Side-chain swaps in a nanobody against a thioredoxin domain-containing protein

The starting design was a 115-residue nanobody (VHH), modelled with its CDR2 lying across loops of a thioredoxin domain-containing protein and its framework and CDR3 beside a neighbouring helix. All structures and effects described here were computed, and none was measured.

Target sequence, possibly one domain of the protein: MRKIVICGAKWCTPCKHVLNTLRVQVEQERPGTTEYIDLQEEPQAIDKYKVYKIPMVILEEDGKPLRSYVGTYPNHLEIVKWLKGELNDRDL

Starting binder sequence: QVQLQESGGGLVQAGGSLRLSCAASGSIVSGSPVTWYRQAPGKQREWVATMLSGGETLYASSVEGRFTLSRDNAKNTVYLQMNSLKPEDTAVYYCNLYDGRADYWGQGTQVTVSS

Computed backbone of the complex, before any changes:
Amino acid sequence: MRKIVICGAKWCTPCKHVLNTLRVQVEQERPGTTEYIDLQEEPQAIDKYKVYKIPMVILEEDGKPLRSYVGTYPNHLEIVKWLKGELNDRDL
Amino acid sequence: QVQLQESGGGLVQAGGSLRLSCAASGSIVSGSPVTWYRQAPGKQREWVATMLSGGETLYASSVEGRFTLSRDNAKNTVYLQMNSLKPEDTAVYYCNLYDGRADYWGQGTQVTVSS
């Protein structure tokens, strides 16, 4: 099962932008395929996803992180194709 | 190779303050996440706070508002300012640096808060 994980914090303005844009767009096309983690509430995610900047967007398959993005993200259409199995993570 | 040295621990009365330092060599603290953990005798290691490479700071709820991270890039050091200390803050404090490939740990510094 493919999903995206978004790591952030409540005070993080760029995190709010990702949640209000990319996440919304992906959820409209593929409901239930995104997860948001507030790192202050779930700090174990920092080590699990090797978080070094926020927001971080992670492509996850079957519970395993495949690739991560900070600063620049694939657009929602590319992510949706990946979620459908129509792209490899290397194509993003 | 990366080496970390914690310092600044000691004995302080409740309500007091300490500043811990995590000085790094072999890697740049501004390029890597630096995390403070603590471990009290007989307890599991507990996450305290993380400074991400971009300078973002994250705190455990038990310390938020009392502890503050800062960074001095010229000294390649991350600081943990601990204010309003409580006896339950008593622990060995460890810093950890993740350089994108591996985690590095310091030897720890003892903080003891007397009631």
């Amino acid at each position: 099962m493919r999903k995206i994980v978004i790591c952030g914090a409540k005070w993080c303005t760029p995190c709010k932008h990702v949640l209000n844009t990319l996440r919304v767009q992906v959820e409209q096309e593929r409901p239930g395929t995104t997860e948001y983690i507030d790192l202050q509430e779930e700090p174990q995610a920092i080590d699990k996803y090797k978080v070094y900047k926020i927001p971080m967007v992670i492509l996850e398959e079957d519970g395993k992180p495949l690739r991560s993005y900070v600063g620049t993200y694939p657009n929602h259409l590319e992510i949706v194709k990946w979620l459908k199995g129509e792209l490899n993570d290397r194509d993003l | 190779q990366v080496q970390l040295q914690e310092s600044g621990g000691g004995l302080v009365q409740a309500g007091g303050s300490l500043r811990l330092s995590c000085a790094a060599s072999g890697s740049i603290v501004s390029g890597s996440p630096v995390t403070w953990y603590r471990q009290a005798p007989g307890k599991q290691r507990e996450w305290v706070a993380t400074m991400l490479s971009g300078g973002e700071t994250l705190y455990a709820s038990s310390v938020e508002g009392r502890f503050t991270l800062s960074r001095d890039n010229a000294k390649n050091t991350v600081y943990l300012q601990m204010n309003s200390l409580k006896p339950e803050d008593t622990a060995v404090y460890y810093c950890n640096l993740y350089d994108g490939r591996a985690d590095y740990w310091g030897q720890g510094t003892q903080v003891t808060v007397s009631s």

Numbering runs sequentially along each chain, without an antibody scheme. In CDR2, binder L52 and S53 met the target loop from V51 to I54, while E56 and L58 reached target W11 and its neighbours. Binder P33 in CDR1 rested against target Y52, and framework W47 covered target Q40, P43 and I46. Binder Y59 and E64 hydrogen-bonded to target Q40, and Y98 and D103 in CDR3 met target K50. Each variant carried one binder swap and was compared with the reference, the best design up to that point.

The first variant was L58A. The binder's leucine in CDR2 had lain against target W11, L39, Q40 and I46. The predicted verdict on binding was a large worsening, and the variant could not be placed on the target with confidence. Alanine keeps only a methyl group, so it probably left this largely hydrophobic patch unfilled.

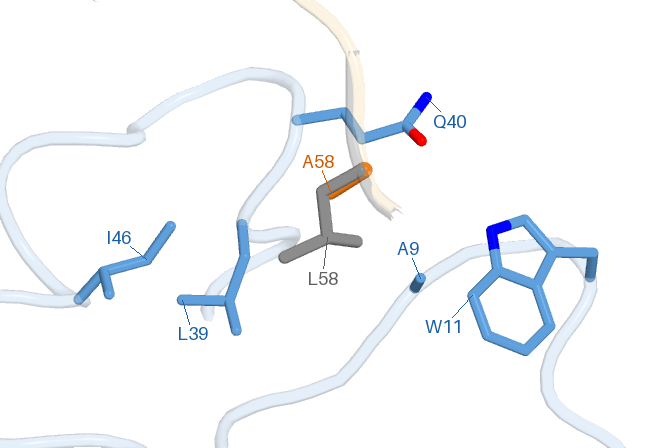
L58A laid onto the earlier design's pose near target A9, W11, L39, Q40 and I46, with the old side chain gray, the new one orange and target residues blue. The close-ups each come from a single predicted structure, whose polar contacts are dashed; the text follows the consensus of the predictions, so the two can differ.

G54Y added a side chain to a CDR2 glycine that had only grazed target Y52. Binding was predicted to improve, and this variant became the reference. The new tyrosine lay against target K53, and binder S53 gained a close contact with target Y52. An aromatic ring can cover the hydrocarbon stretch of a lysine, which plausibly added useful contact surface here.

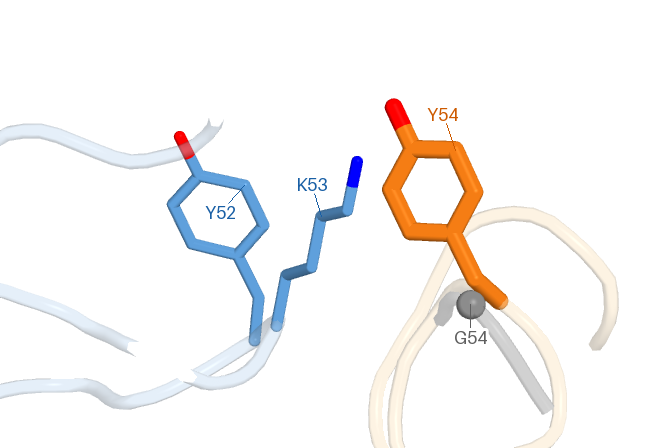
G54Y with target Y52 and K53.

E56Y, made on the G54Y background, replaced a CDR2 glutamate that touched target W11. Against the reference, it was predicted to be far worse. No reliable pose emerged, so there were no new contacts to interpret. A ring beside a tryptophan can look attractive, but the site may have needed the flexibility or negative charge of glutamate.

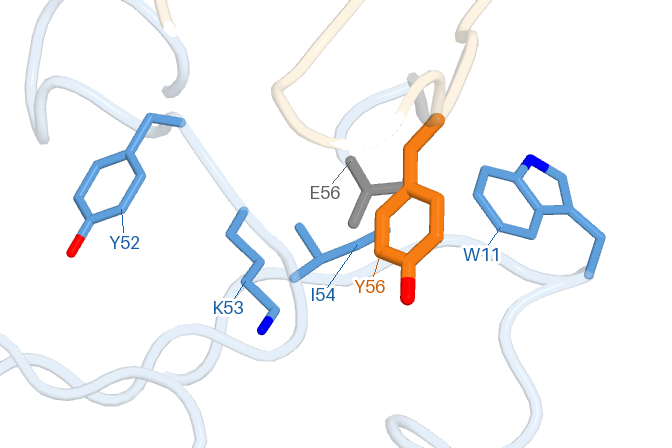
E56Y with target W11, Y52, K53 and I54.

L52I changed the binder leucine that sat against target V51, Y52, K53 and I54. The swap brought a steep decline in predicted binding and left the docking uncertain. Isoleucine matches leucine in size and hydrophobicity but branches closer to the backbone, which suggested that the exact shape mattered against this loop.

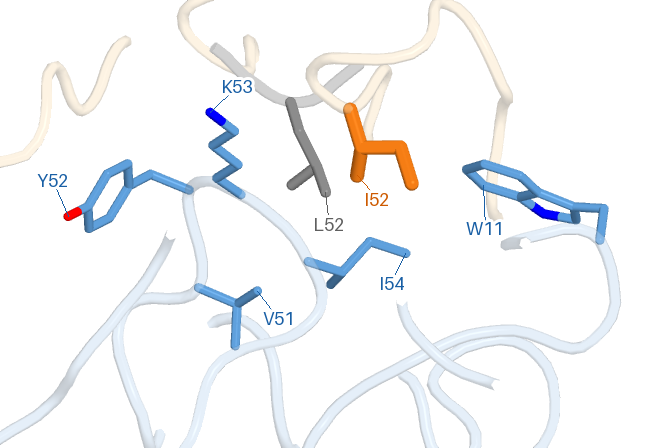
L52I with target W11, V51, Y52, K53 and I54.

L52Y put an aromatic ring in place of the same leucine, facing target V51 through I54. The computed verdict was much poorer binding, again without a dependable pose. Tyrosine is longer, flatter and polar at its tip, and it probably could not fit the space that leucine occupied.

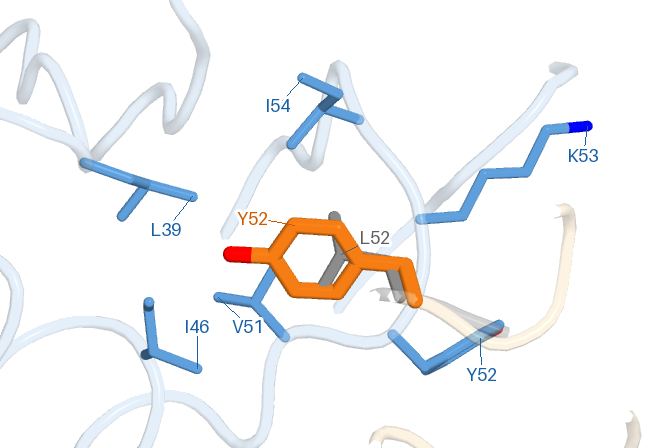
L52Y laid onto the earlier design's pose, with target L39, I46, V51, Y52, K53 and I54.

L58T returned to binder L58, which in this reference contacted target L39, Q40 and I46. Predicted binding worsened sharply, and the model found no convincing placement. Threonine is shorter and more polar than leucine. Together with the alanine result, this suggested that the patch needed a hydrophobic side chain with enough reach.

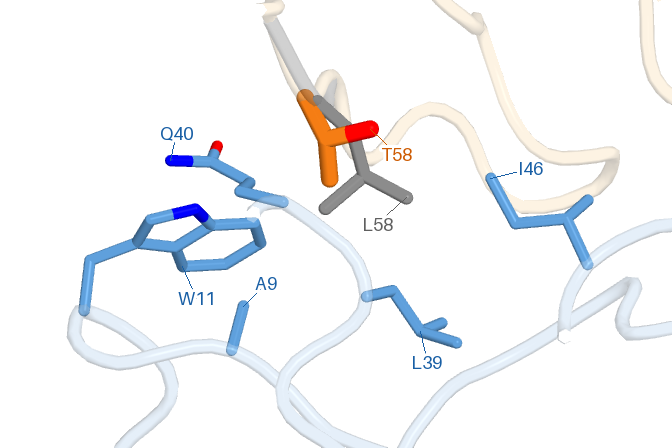
L58T laid onto the earlier design's pose, with target A9, W11, L39, Q40 and I46.

S53F replaced the binder serine that lay against target Y52 and shared a backbone-to-backbone hydrogen bond with it. The variant came out far below the reference in predicted binding, with no trustworthy pose. Where two main chains come this close, a phenyl ring may have been hard to accommodate.

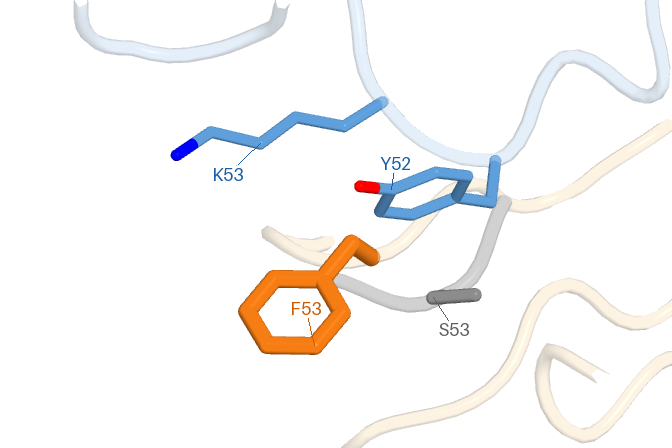
S53F with target Y52 and K53.

T57Y enlarged a CDR2 threonine that only brushed target W11 and Q40. Introducing it gave a large decline in expected binding. The tyrosine still made only marginal contact with those residues. Binder T50 gained contact with target I46 and binder E56 with target I54, but the hydrogen bond from binder E64 to target Q40 disappeared. The ring may have shifted its neighbours while contributing little itself.

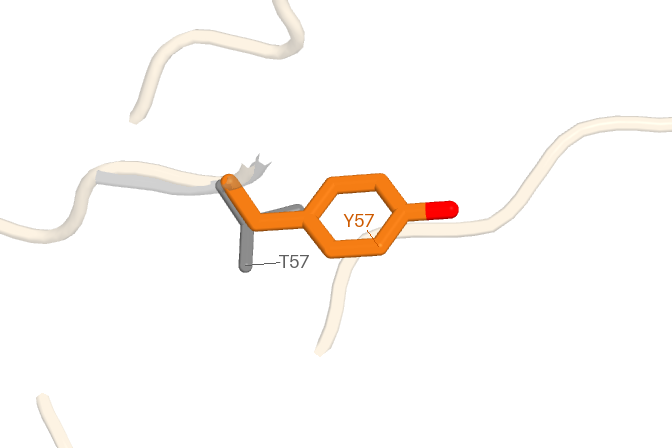
T57Y, with no target residue close enough to be drawn.

S53N put a polar amide at the serine whose backbone paired with target Y52. The predicted verdict was weaker binding. Asparagine kept both the backbone bond and the close contact with that tyrosine. Elsewhere, binder T50 reached target I46, and binder D103 lost its salt bridge to target K50. A slight shift of the whole binder could explain changes that far from the swap.

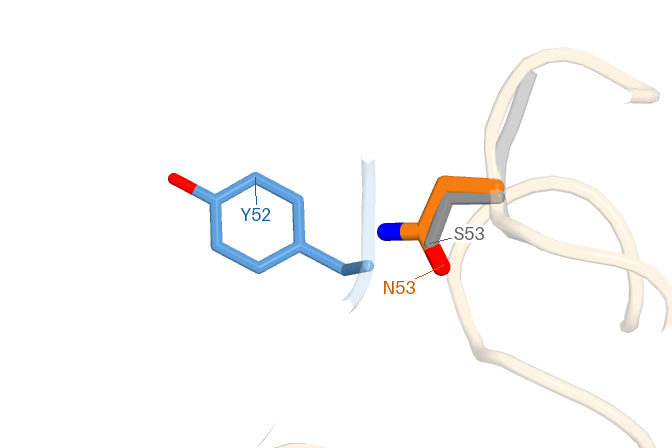
S53N with target Y52.

S53E placed a negative charge at the same serine beside target Y52. Binding was predicted to worsen greatly. The backbone bond and the close contact both survived, and nothing else changed in the contacts, so they did not explain the loss. The cost of partly burying a carboxylate was one possibility.

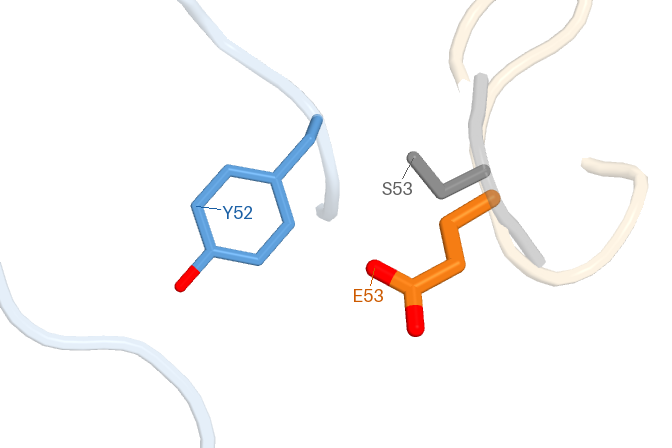
S53E with target Y52.

Y59N replaced a CDR2 tyrosine that hydrogen-bonded to target Q40 through its backbone. Relative to the reference, the prediction was worse. Asparagine preserved that bond, but binder E64 lost its own bond to target Q40, as it had with T57Y. The tyrosine ring may have helped hold this stretch of the binder in position.

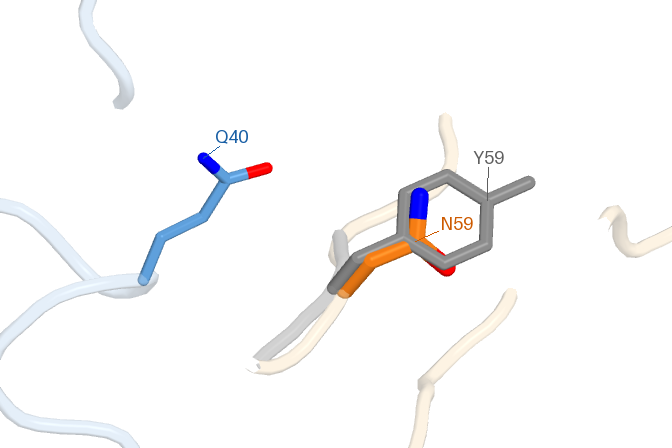
Y59N with target Q40.

S53L tried an aliphatic side chain at the serine paired with target Y52. It produced a decline in predicted binding. The contacts with that tyrosine remained and binder E56 reached target K53, but the salt bridge between binder D103 and target K50 was lost. Aromatic, amide, acidic and aliphatic replacements had all fared worse than serine. Its small size was the likeliest common explanation, although size alone did not account for how large each loss was.

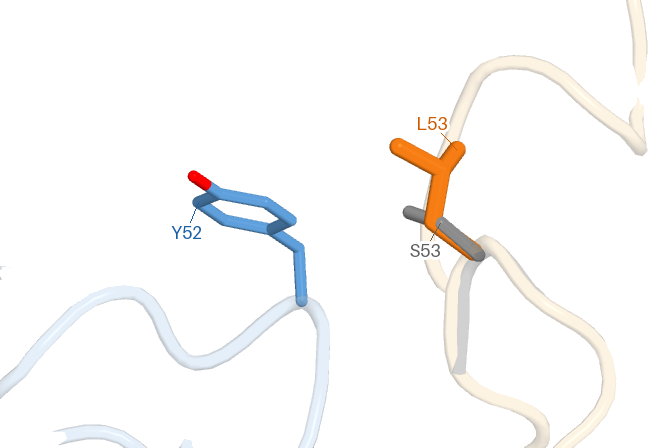
S53L with target Y52.

D103Y changed a CDR3 aspartate that formed a salt bridge with target K50 while sitting close to the like-charged target D47. The computed verdict was improved binding, and G54Y/D103Y became the reference. The tyrosine hydrogen-bonded to both target D47 and K50. Binder T50 also gained contact with target I46, and binder E56 with target K53. A tyrosine hydroxyl can both donate and accept hydrogen bonds, so it probably suited this pair of opposite charges better than an acid that attracted one and repelled the other.

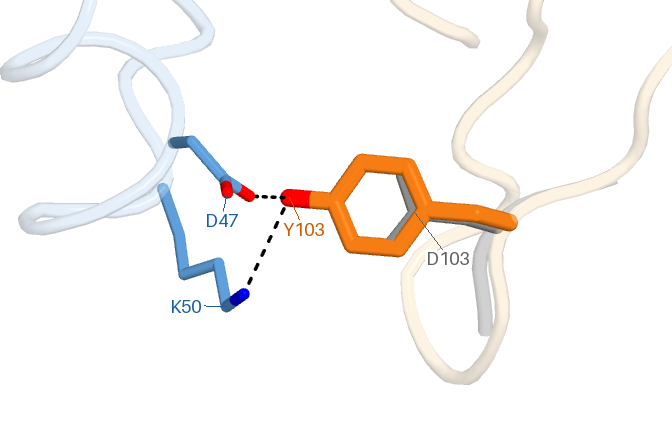
D103Y with target D47 and K50.

E56W, made on G54Y/D103Y, replaced the glutamate that now touched target W11 and K53. Predicted binding fell steeply. The tryptophan contacted target W11 and C12, and binder S53 gained a hydrogen bond to the backbone of target Y52. However, binder L52 lost contact with target V51 and K53, and binder Y54 lost a contact that it had by then made with target Y52. The bulky ring seemed to pry part of CDR2 off that loop. As with E56Y, the missing charge could also have contributed.

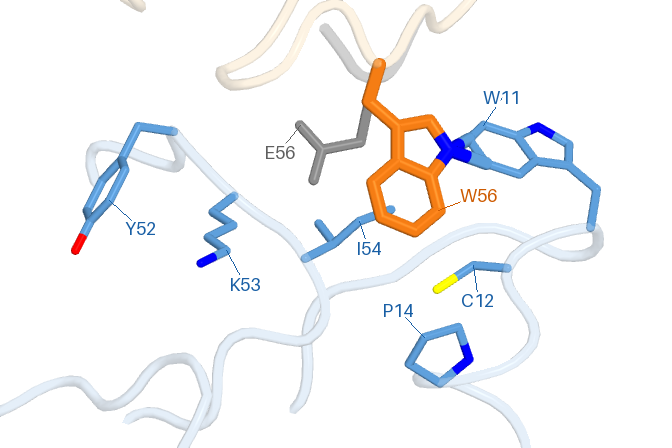
E56W with target W11, C12, P14, Y52, K53 and I54.

L52I was tried again on the newer reference, where the binder's leucine still lay along target V51 through I54. The variant was predicted to be far worse than that reference, and its placement was again unreliable. The CDR3 swap had apparently not relaxed the need for leucine's shape.

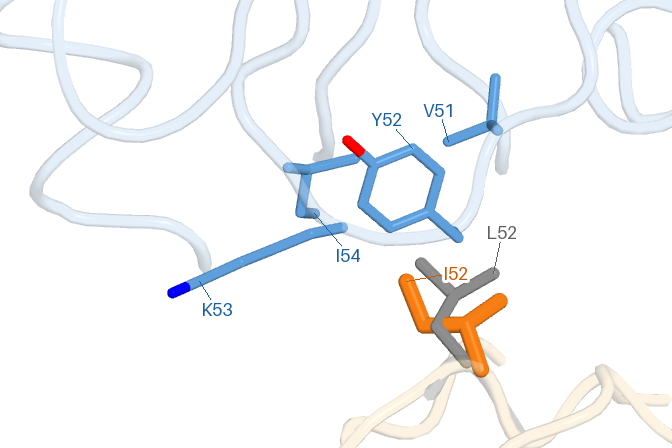
L52I with target V51, Y52, K53 and I54.

T50L replaced the CDR2 threonine that had come to rest against target I46. The swap gave a large drop in expected binding, and no pose could be assigned with confidence. Although leucine is a natural partner for isoleucine, there was probably too little room, since binder W47 and L58 also lay against that residue.

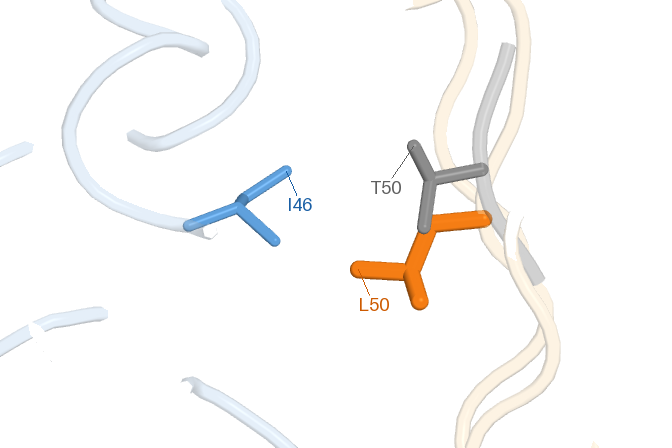
T50L with target I46.

The best design overall was G54Y/D103Y. It was predicted to bind far better than the starting design, and its interface was modelled with confidence.

Final binder sequence: QVQLQESGGGLVQAGGSLRLSCAASGSIVSGSPVTWYRQAPGKQREWVATMLSYGETLYASSVEGRFTLSRDNAKNTVYLQMNSLKPEDTAVYYCNLYDGRAYYWGQGTQVTVSS

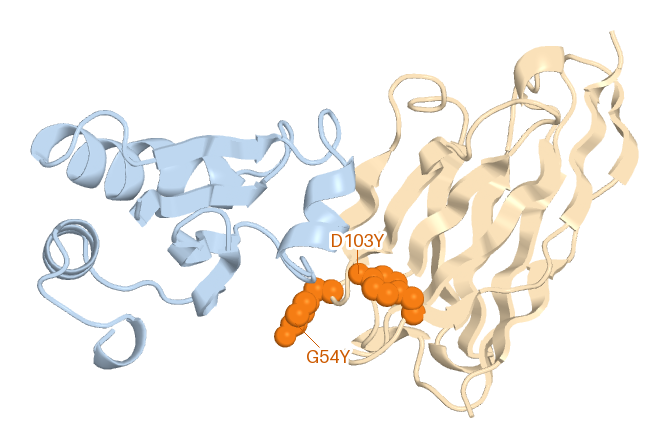
The whole final complex, with the target pale blue, the binder pale orange and the side chains that differ from the start shown as orange spheres.

Against this target, the predictions favored a closely fitted CDR2. They called for leucine at binder position 52, against target V51 through I54, and at position 58, against target L39, Q40 and I46. They also favored small side chains at binder S53, whose backbone paired with target Y52, and at binder T50 beside target I46. Glutamate was preferred at binder position 56 near target W11 and K53, threonine at 57, and tyrosine at 59 near target Q40. Binder P33, W47, E64 and Y98 also carried contacts but were never varied.

The predicted gains came from tyrosines at binder position 54, lying over target Y52 and K53, and at position 103, offering a neutral hydrogen-bonding partner to target D47 and K50. The predictions argued against reshaping binder L52, shortening L58, enlarging T50 or S53, placing aromatic rings at 56 or 57, trading Y59 for asparagine, and leaving an acid beside target D47.